Biochemist: Which surface does this antibody Fv cover on its target, the replicative helicase loader/inhibitor from Neobacillus drentensis?

Target: MIKRETFALLTRITVFYDQFEVNQEKVNLWHEVLREYPLTEIQGNLLTFVRNSSYPPKLAELIACDNRMKRVPTWRKPGIQPPS

Starting heavy chain (HC) and light chain (LC), each numbered sequentially: VH: DVQLQESGPSLVKPSQTLSLTCSVTGDSIAGNFWSWIRKFPGNRLEYMGFVLYQGATEYNPSLKSRISITRDTSKNQYYLDLNSVTTEDTATYYCANGRLDYWGQGTLVTVSA VL: DIVLTQSPATLSVTPGNSVSLSCRASQSVRSDLHWYQQKSHESPRLLIKYASTLESGIPSRFSGSGSGTDFTLSINSVETEDFGMYFCQQDVDLIATFGGGTKLEIK

This is the structural model for those sequences.
Amino acid sequence: MIKRETFALLTRITVFYDQFEVNQEKVNLWHEVLREYPLTEIQGNLLTFVRNSSYPPKLAELIACDNRMKRVPTWRKPGIQPPS
Amino acid sequence: DVQLQESGPSLVKPSQTLSLTCSVTGDSIAGNFWSWIRKFPGNRLEYMGFVLYQGATEYNPSLKSRISITRDTSKNQYYLDLNSVTTEDTATYYCANGRLDYWGQGTLVTVSA
Amino acid sequence: DIVLTQSPATLSVTPGNSVSLSCRASQSVRSDLHWYQQKSHESPRLLIKYASTLESGIPSRFSGSGSGTDFTLSINSVETEDFGMYFCQQDVDLIATFGGGTKLEIK
């Protein structure tokens, strides 16, 4: 992604998490890693991540895995299972 | 398919504010970021700045004291205001997305007394 | 501030011949350099992204090369529709900059 896209992504994180700050240094440093990834992929990962966390993501949490596939680490069954 | 269309006056007097509108179709401006670029008569392109979906902006330092880029998500439009224009601001003005792969047709704005 | 210097300013060519256009950056932009074409009375059109990746729908006679500070746009067997302005653009900074352009014209 281009640096403007990194800025847009980080700014979107602030909409989900009031405690997340954006400044030029953070944009520059996150872009050094994110330059190798398309915005659409990372933005999709963000939308999955926000469903499962009250805290803003670390950079690695947006890159390393598909958070959409990760359930809350609980041992209970899904709520759609029929009574037996 | 994203489409962008510039609109506004073609003639502005020196010292006035140049105000342009970009109307976006095929996507919501709330989900993206949007740019203004201008081309001077000598074919020089200048990136003016951009606005993000929540309203945050970044401007070319050469314009920082005079430029404002705003948006209205309910109208799916974003805007350029350039204050205190001179004849040197005569250019063709383009709106574009943030990646600069979708451009409007451009609108020529002439600044003259 | 990154300055992009394009050369030559004007390039005269007979259709069917091949040309190369140069873009030099004042400091490394790595591969974050893109090429645009602008024909008369048209908007700029993205040709090459990230120095060498051809944009979808762009003819294969266009190619890009380079990294760091020195970049080349090549047009193999120029066609009459290729005449116009060519610009390089960097995306290392939040605020993009464009080169001064090369005018490709018929010889």

Structural biologist: It covers a mostly helical patch, running from the target's N-terminus through Arg4, Phe7 and Arg12 to Val15, with Glu32 and Arg35 alongside. Every structure and effect here is a computed prediction, with no binding measurements behind it.

Biochemist: What happens in the first trial, LC Leu94 to Ile in CDR-L3?

Structural biologist: Predicted binding is essentially unchanged. Ile still lies against target Lys3 and Phe7, though it loses Leu's packing and backbone hydrogen bond with Arg4. The starting design remains the running best.

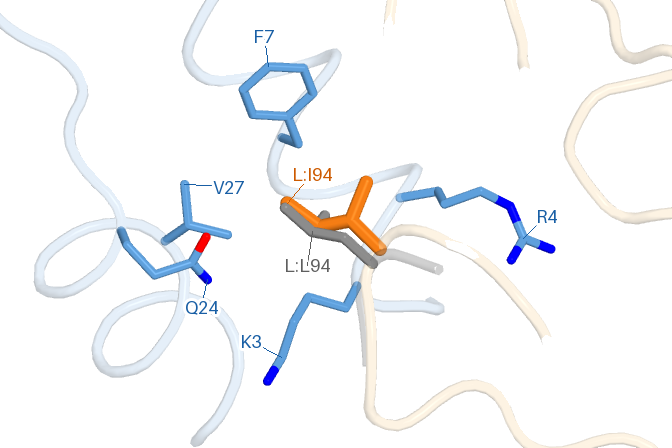
LC Leu94 to Ile near target Lys3, Arg4 and Phe7, with the old side chain gray, the new one orange and target residues blue. These views use one predicted model apiece and draw its polar contacts as dashes; a bond that most other predictions lack is treated as absent in the text.

Biochemist: And LC Leu94 to Tyr, together with HC Gly98 to Trp in CDR-H3?

Structural biologist: The pair is predicted to be damaging, and no reliable binding pose emerges. Both original residues hydrogen-bond to target Arg4 through the backbone. Two large rings may crowd that area, but neither can be blamed individually.

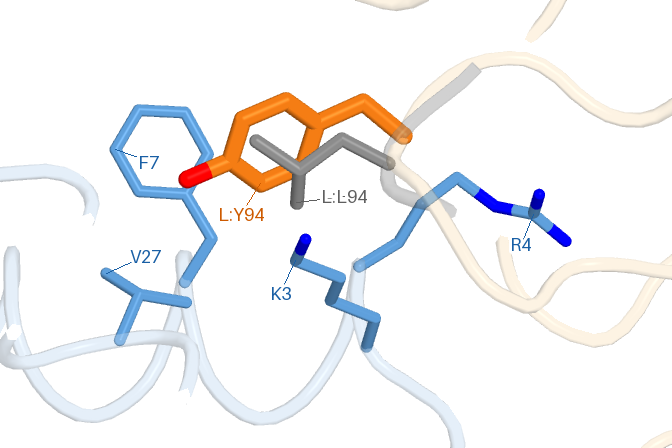
LC Leu94 to Tyr, with target Lys3, Arg4, Phe7 and Val27.

Biochemist: What about HC Leu52 to Gly in CDR-H2?

Structural biologist: That is a large predicted loss, with the pose left uncertain. Leu rests on target Phe7, Ala8 and Thr11. Gly has no side chain to cover this fairly nonpolar patch and may also loosen the loop.

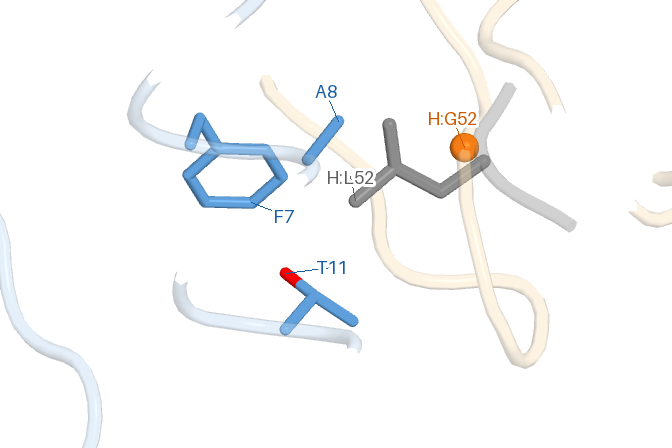
HC Leu52 to Gly, with target Phe7, Ala8 and Thr11.

Biochemist: Suppose HC Leu52 goes to Phe, with LC Tyr50 to Phe in CDR-L2?

Structural biologist: The combination comes out behind in the prediction. HC Phe52 keeps target Ala8 and Thr11 but loses Phe7, which also trades HC Glu58 for HC Ala56 as a neighbor. LC Phe50 settles against target Met1 and Ile2, which Tyr only grazes, yet those contacts do not make the pair competitive.

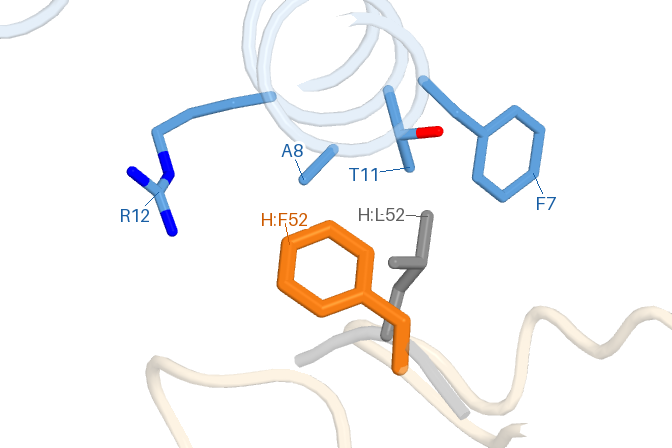
HC Leu52 to Phe, with target Phe7, Ala8, Thr11 and Arg12.

Biochemist: How does HC Gly98 to Arg fare?

Structural biologist: It is expected to reduce affinity sharply, and the complex cannot be placed with confidence. The Gly backbone bonds to target Arg4, so Arg probably brings both bulk and a repelling charge into a tight space.

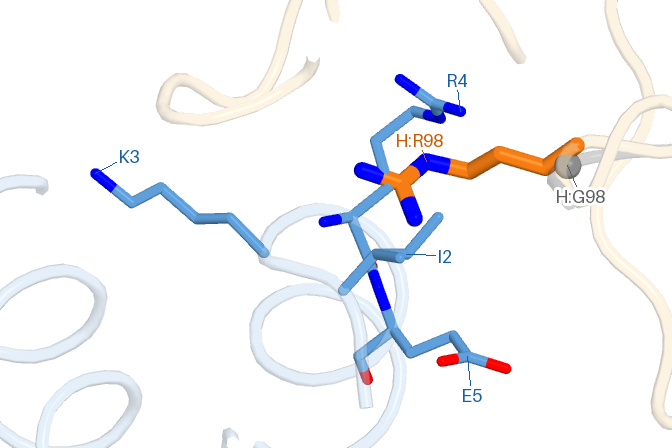
HC Gly98 to Arg, laid onto the earlier pose, with target Ile2, Lys3, Arg4 and Glu5.

Biochemist: Next, HC Phe33 to Tyr in CDR-H1, plus HC Glu58 to His in CDR-H2?

Structural biologist: Predicted binding is reduced. Tyr keeps target Glu5 and Ala8 and adds a hydrogen bond to Glu5, but gives up Arg4. His only brushes target Phe7, where Glu packs. HC Tyr53 gains target Thr11, but the lost packing may matter more.

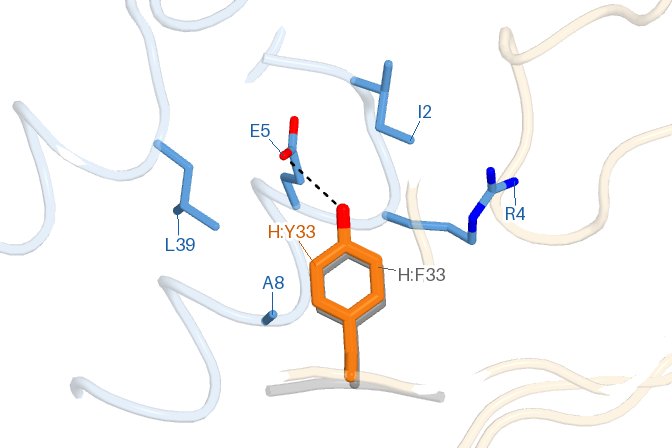
HC Phe33 to Tyr, with target Arg4, Glu5 and Ala8.

Biochemist: What of HC Phe50 to Val in CDR-H2, with LC Asp32 to Tyr in CDR-L1?

Structural biologist: They come out far behind in the prediction, without a dependable pose. Phe lies against target Arg4 and Phe7, and Asp forms a salt bridge with target Arg35. Losing either the ring or the charge could be responsible.

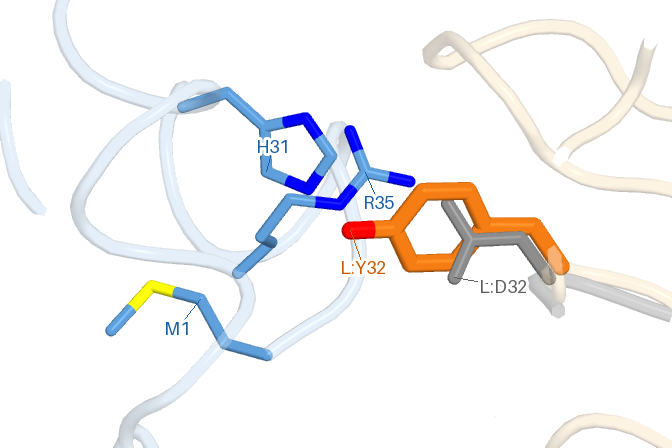
LC Asp32 to Tyr, laid onto the earlier pose, with target Met1, His31 and Arg35.

Biochemist: And HC Leu52 to Phe by itself?

Structural biologist: It is predicted to be damaging, and this time the pose is unresolved. The ring seems too bulky for Leu's place against target Phe7, Ala8 and Thr11, which could also explain the earlier pair containing it.

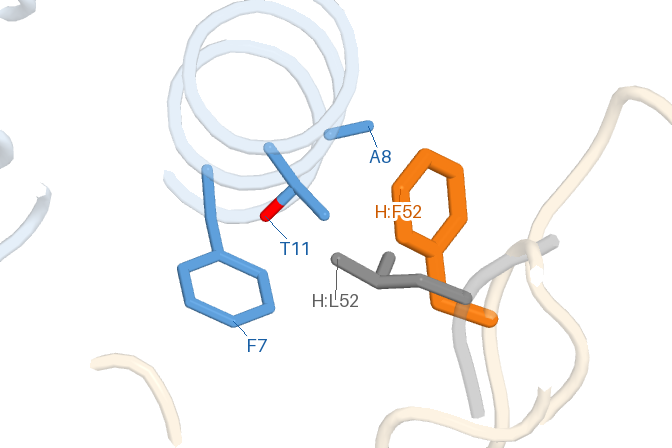
HC Leu52 to Phe, with target Phe7, Ala8 and Thr11.

Biochemist: What does HC Leu100 to Tyr do in CDR-H3?

Structural biologist: It gives a predicted loss and no trustworthy pose. Leu scarcely reaches target Arg4, so its target contacts do not explain the result.

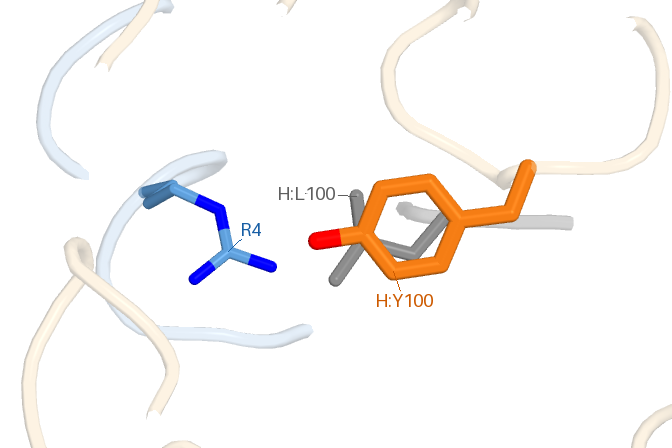
HC Leu100 to Tyr, laid onto the earlier pose, with target Arg4.

Biochemist: How about HC Glu58 to Gln, with LC Val92 to Asp in CDR-L3?

Structural biologist: That is a predicted gain, and both mutations enter the running best. Gln stays against target Phe7. Asp keeps the backbone hydrogen bond to target Lys3 and adds a salt bridge to Arg35, while HC Gln54 loses target Val15. The bridge is a plausible contributor, though neither mutation is isolated.

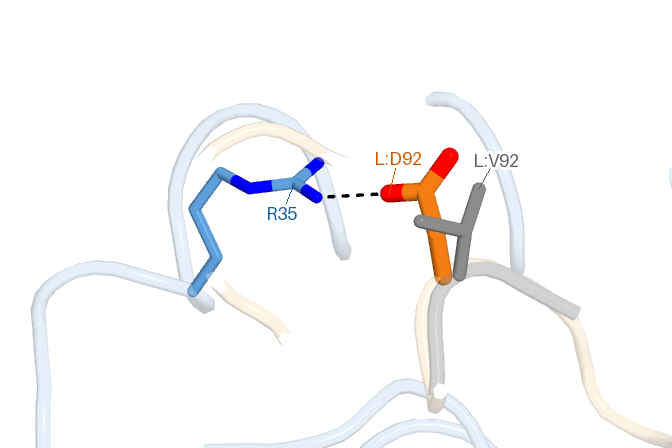
LC Val92 to Asp, with target Arg35.

Biochemist: From there, HC Phe50 to Trp, with LC Arg30 to Tyr in CDR-L1?

Structural biologist: These are expected to reduce affinity. Trp still covers target Arg4 and Phe7. Tyr stays against target Arg35 and removes a like-charge pairing there, but forfeits Arg's salt bridge to target Glu32. LC Leu94 also loses target Arg4. Those losses apparently outweigh new hydrogen bonds from HC Tyr53 to the target backbone and a bridge from LC Asp92 to target Lys3.

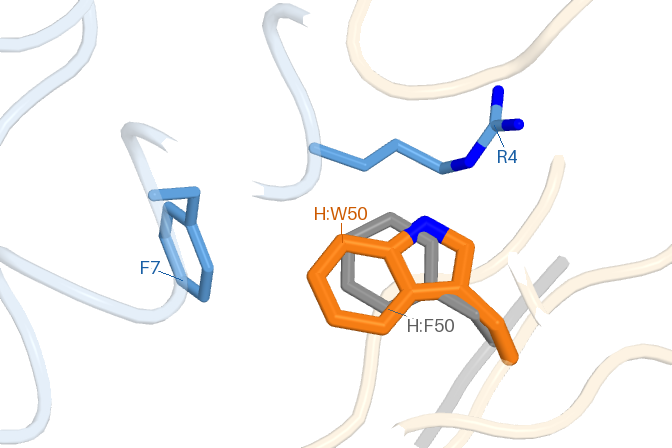
HC Phe50 to Trp, with target Arg4 and Phe7.

Biochemist: What about LC Leu94 to Phe?

Structural biologist: It comes out behind in the prediction. The ring keeps target Phe7 but exchanges Lys3 and Arg4 for Gln24 and Val27. LC Asp92 loses its bridge to target Arg35, and LC Tyr50 leaves target Ile2. An aliphatic side chain seems to fit better here.

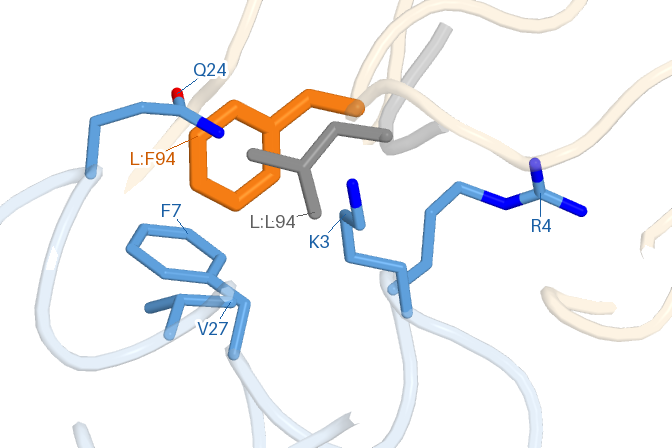
LC Leu94 to Phe, with target Lys3, Arg4, Phe7, Gln24 and Val27.

Biochemist: And LC Gln89 to Leu in CDR-L3?

Structural biologist: Predicted binding is reduced. Gln makes only glancing contact with target Arg4, and Leu has no persistent target contact. So small a difference offers little explanation.

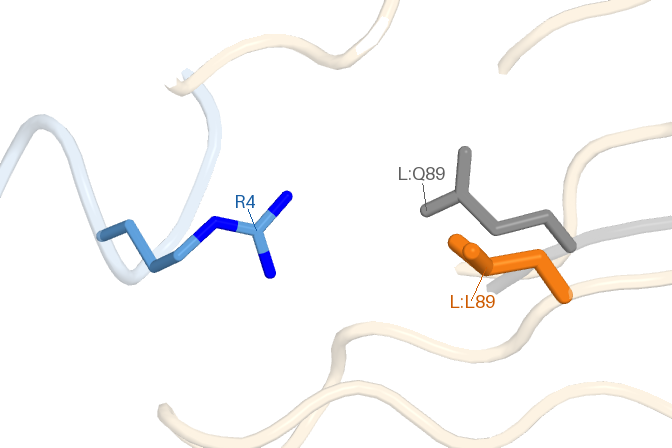
LC Gln89 to Leu, with target Arg4.

Biochemist: How does HC Leu52 to Val do?

Structural biologist: It is predicted to be advantageous and joins the running best. Val keeps target Phe7, Ala8 and Thr11, and HC Gln54 regains target Val15. Given Gly and Phe, I infer that this spot needs a compact nonpolar side chain, which may let the loop sit closer.

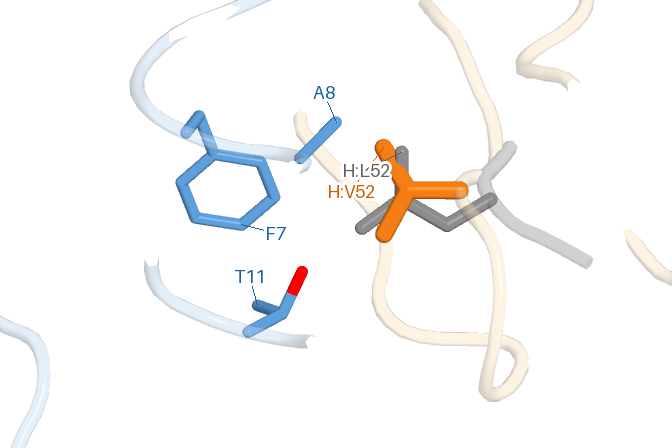
HC Leu52 to Val, with target Phe7, Ala8 and Thr11.

Biochemist: What happens with LC Asp92 to Asn?

Structural biologist: It is predicted to be tolerated, with no clear change, so Asp stays. Asn keeps the backbone bond to target Lys3 and replaces the Arg35 salt bridge with a hydrogen bond. A neutral polar partner appears to suffice.

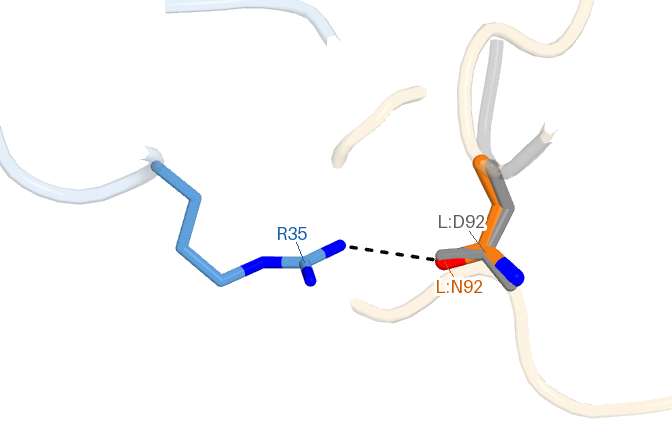
LC Asp92 to Asn, with target Arg35.

Biochemist: And HC Gln54 to Glu in CDR-H2?

Structural biologist: It is expected to enhance affinity and is carried forward. Glu keeps target Val15 and adds packing and a salt bridge with Arg12. HC Tyr53 loses target Arg12 and LC Tyr50 loses target Ile2, but since Glu and Gln are nearly the same shape, the new charge pairing probably accounts for the gain.

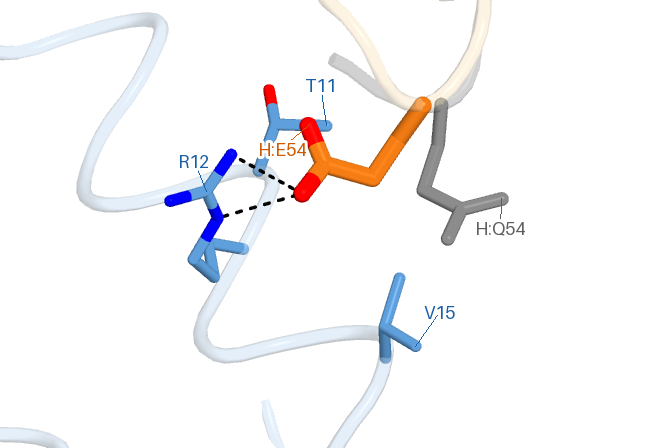
HC Gln54 to Glu, with target Thr11, Arg12 and Val15.

Biochemist: Which design is best overall?

Structural biologist: The one combining HC Leu52 to Val, HC Gln54 to Glu, HC Glu58 to Gln and LC Val92 to Asp. It comes out far ahead of the start in the prediction, with a confidently modelled interface.

Final sequences: VH: DVQLQESGPSLVKPSQTLSLTCSVTGDSIAGNFWSWIRKFPGNRLEYMGFVVYEGATQYNPSLKSRISITRDTSKNQYYLDLNSVTTEDTATYYCANGRLDYWGQGTLVTVSA VL: DIVLTQSPATLSVTPGNSVSLSCRASQSVRSDLHWYQQKSHESPRLLIKYASTLESGIPSRFSGSGSGTDFTLSINSVETEDFGMYFCQQDDDLIATFGGGTKLEIK

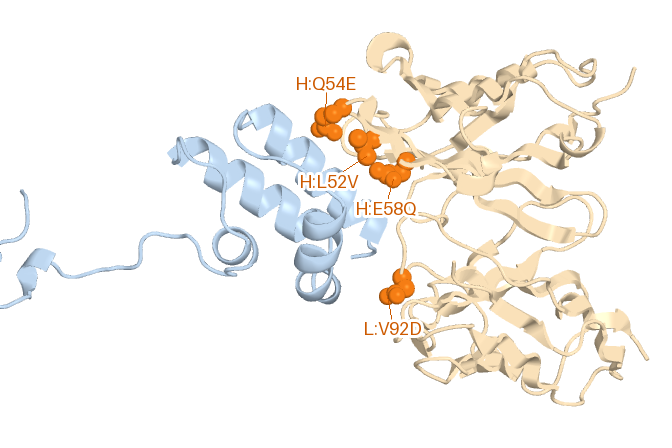
The whole final complex, with the target pale blue, the binder pale orange and side chains differing from the start as orange spheres.

Biochemist: So what does this target want from a binder?

Structural biologist: The predictions favor a snug enclosure for target Arg4, with aromatic HC Phe33, Tyr47 and Phe50, acidic LC Asp91, and Gly at HC 98. Around target Phe7, they favor compact Val at HC 52 and aliphatic Leu or Ile at LC 94, with HC Ala56 and Gln58 alongside.

The surrounding charges are best met with complementary partners: HC Glu54 for target Arg12, HC Arg99 for target Glu5, LC Arg30 for target Glu32, and LC Asp32 plus Asp or Asn at LC 92 for target Arg35. Several of these roles rest on modelled contacts or paired mutations alone.

The predictions argue against Gly or Phe at HC 52, bulk at HC 98 and rings at LC 94. They also favor leaving HC Leu100 and LC Gln89 in place, even though both hardly reach the target.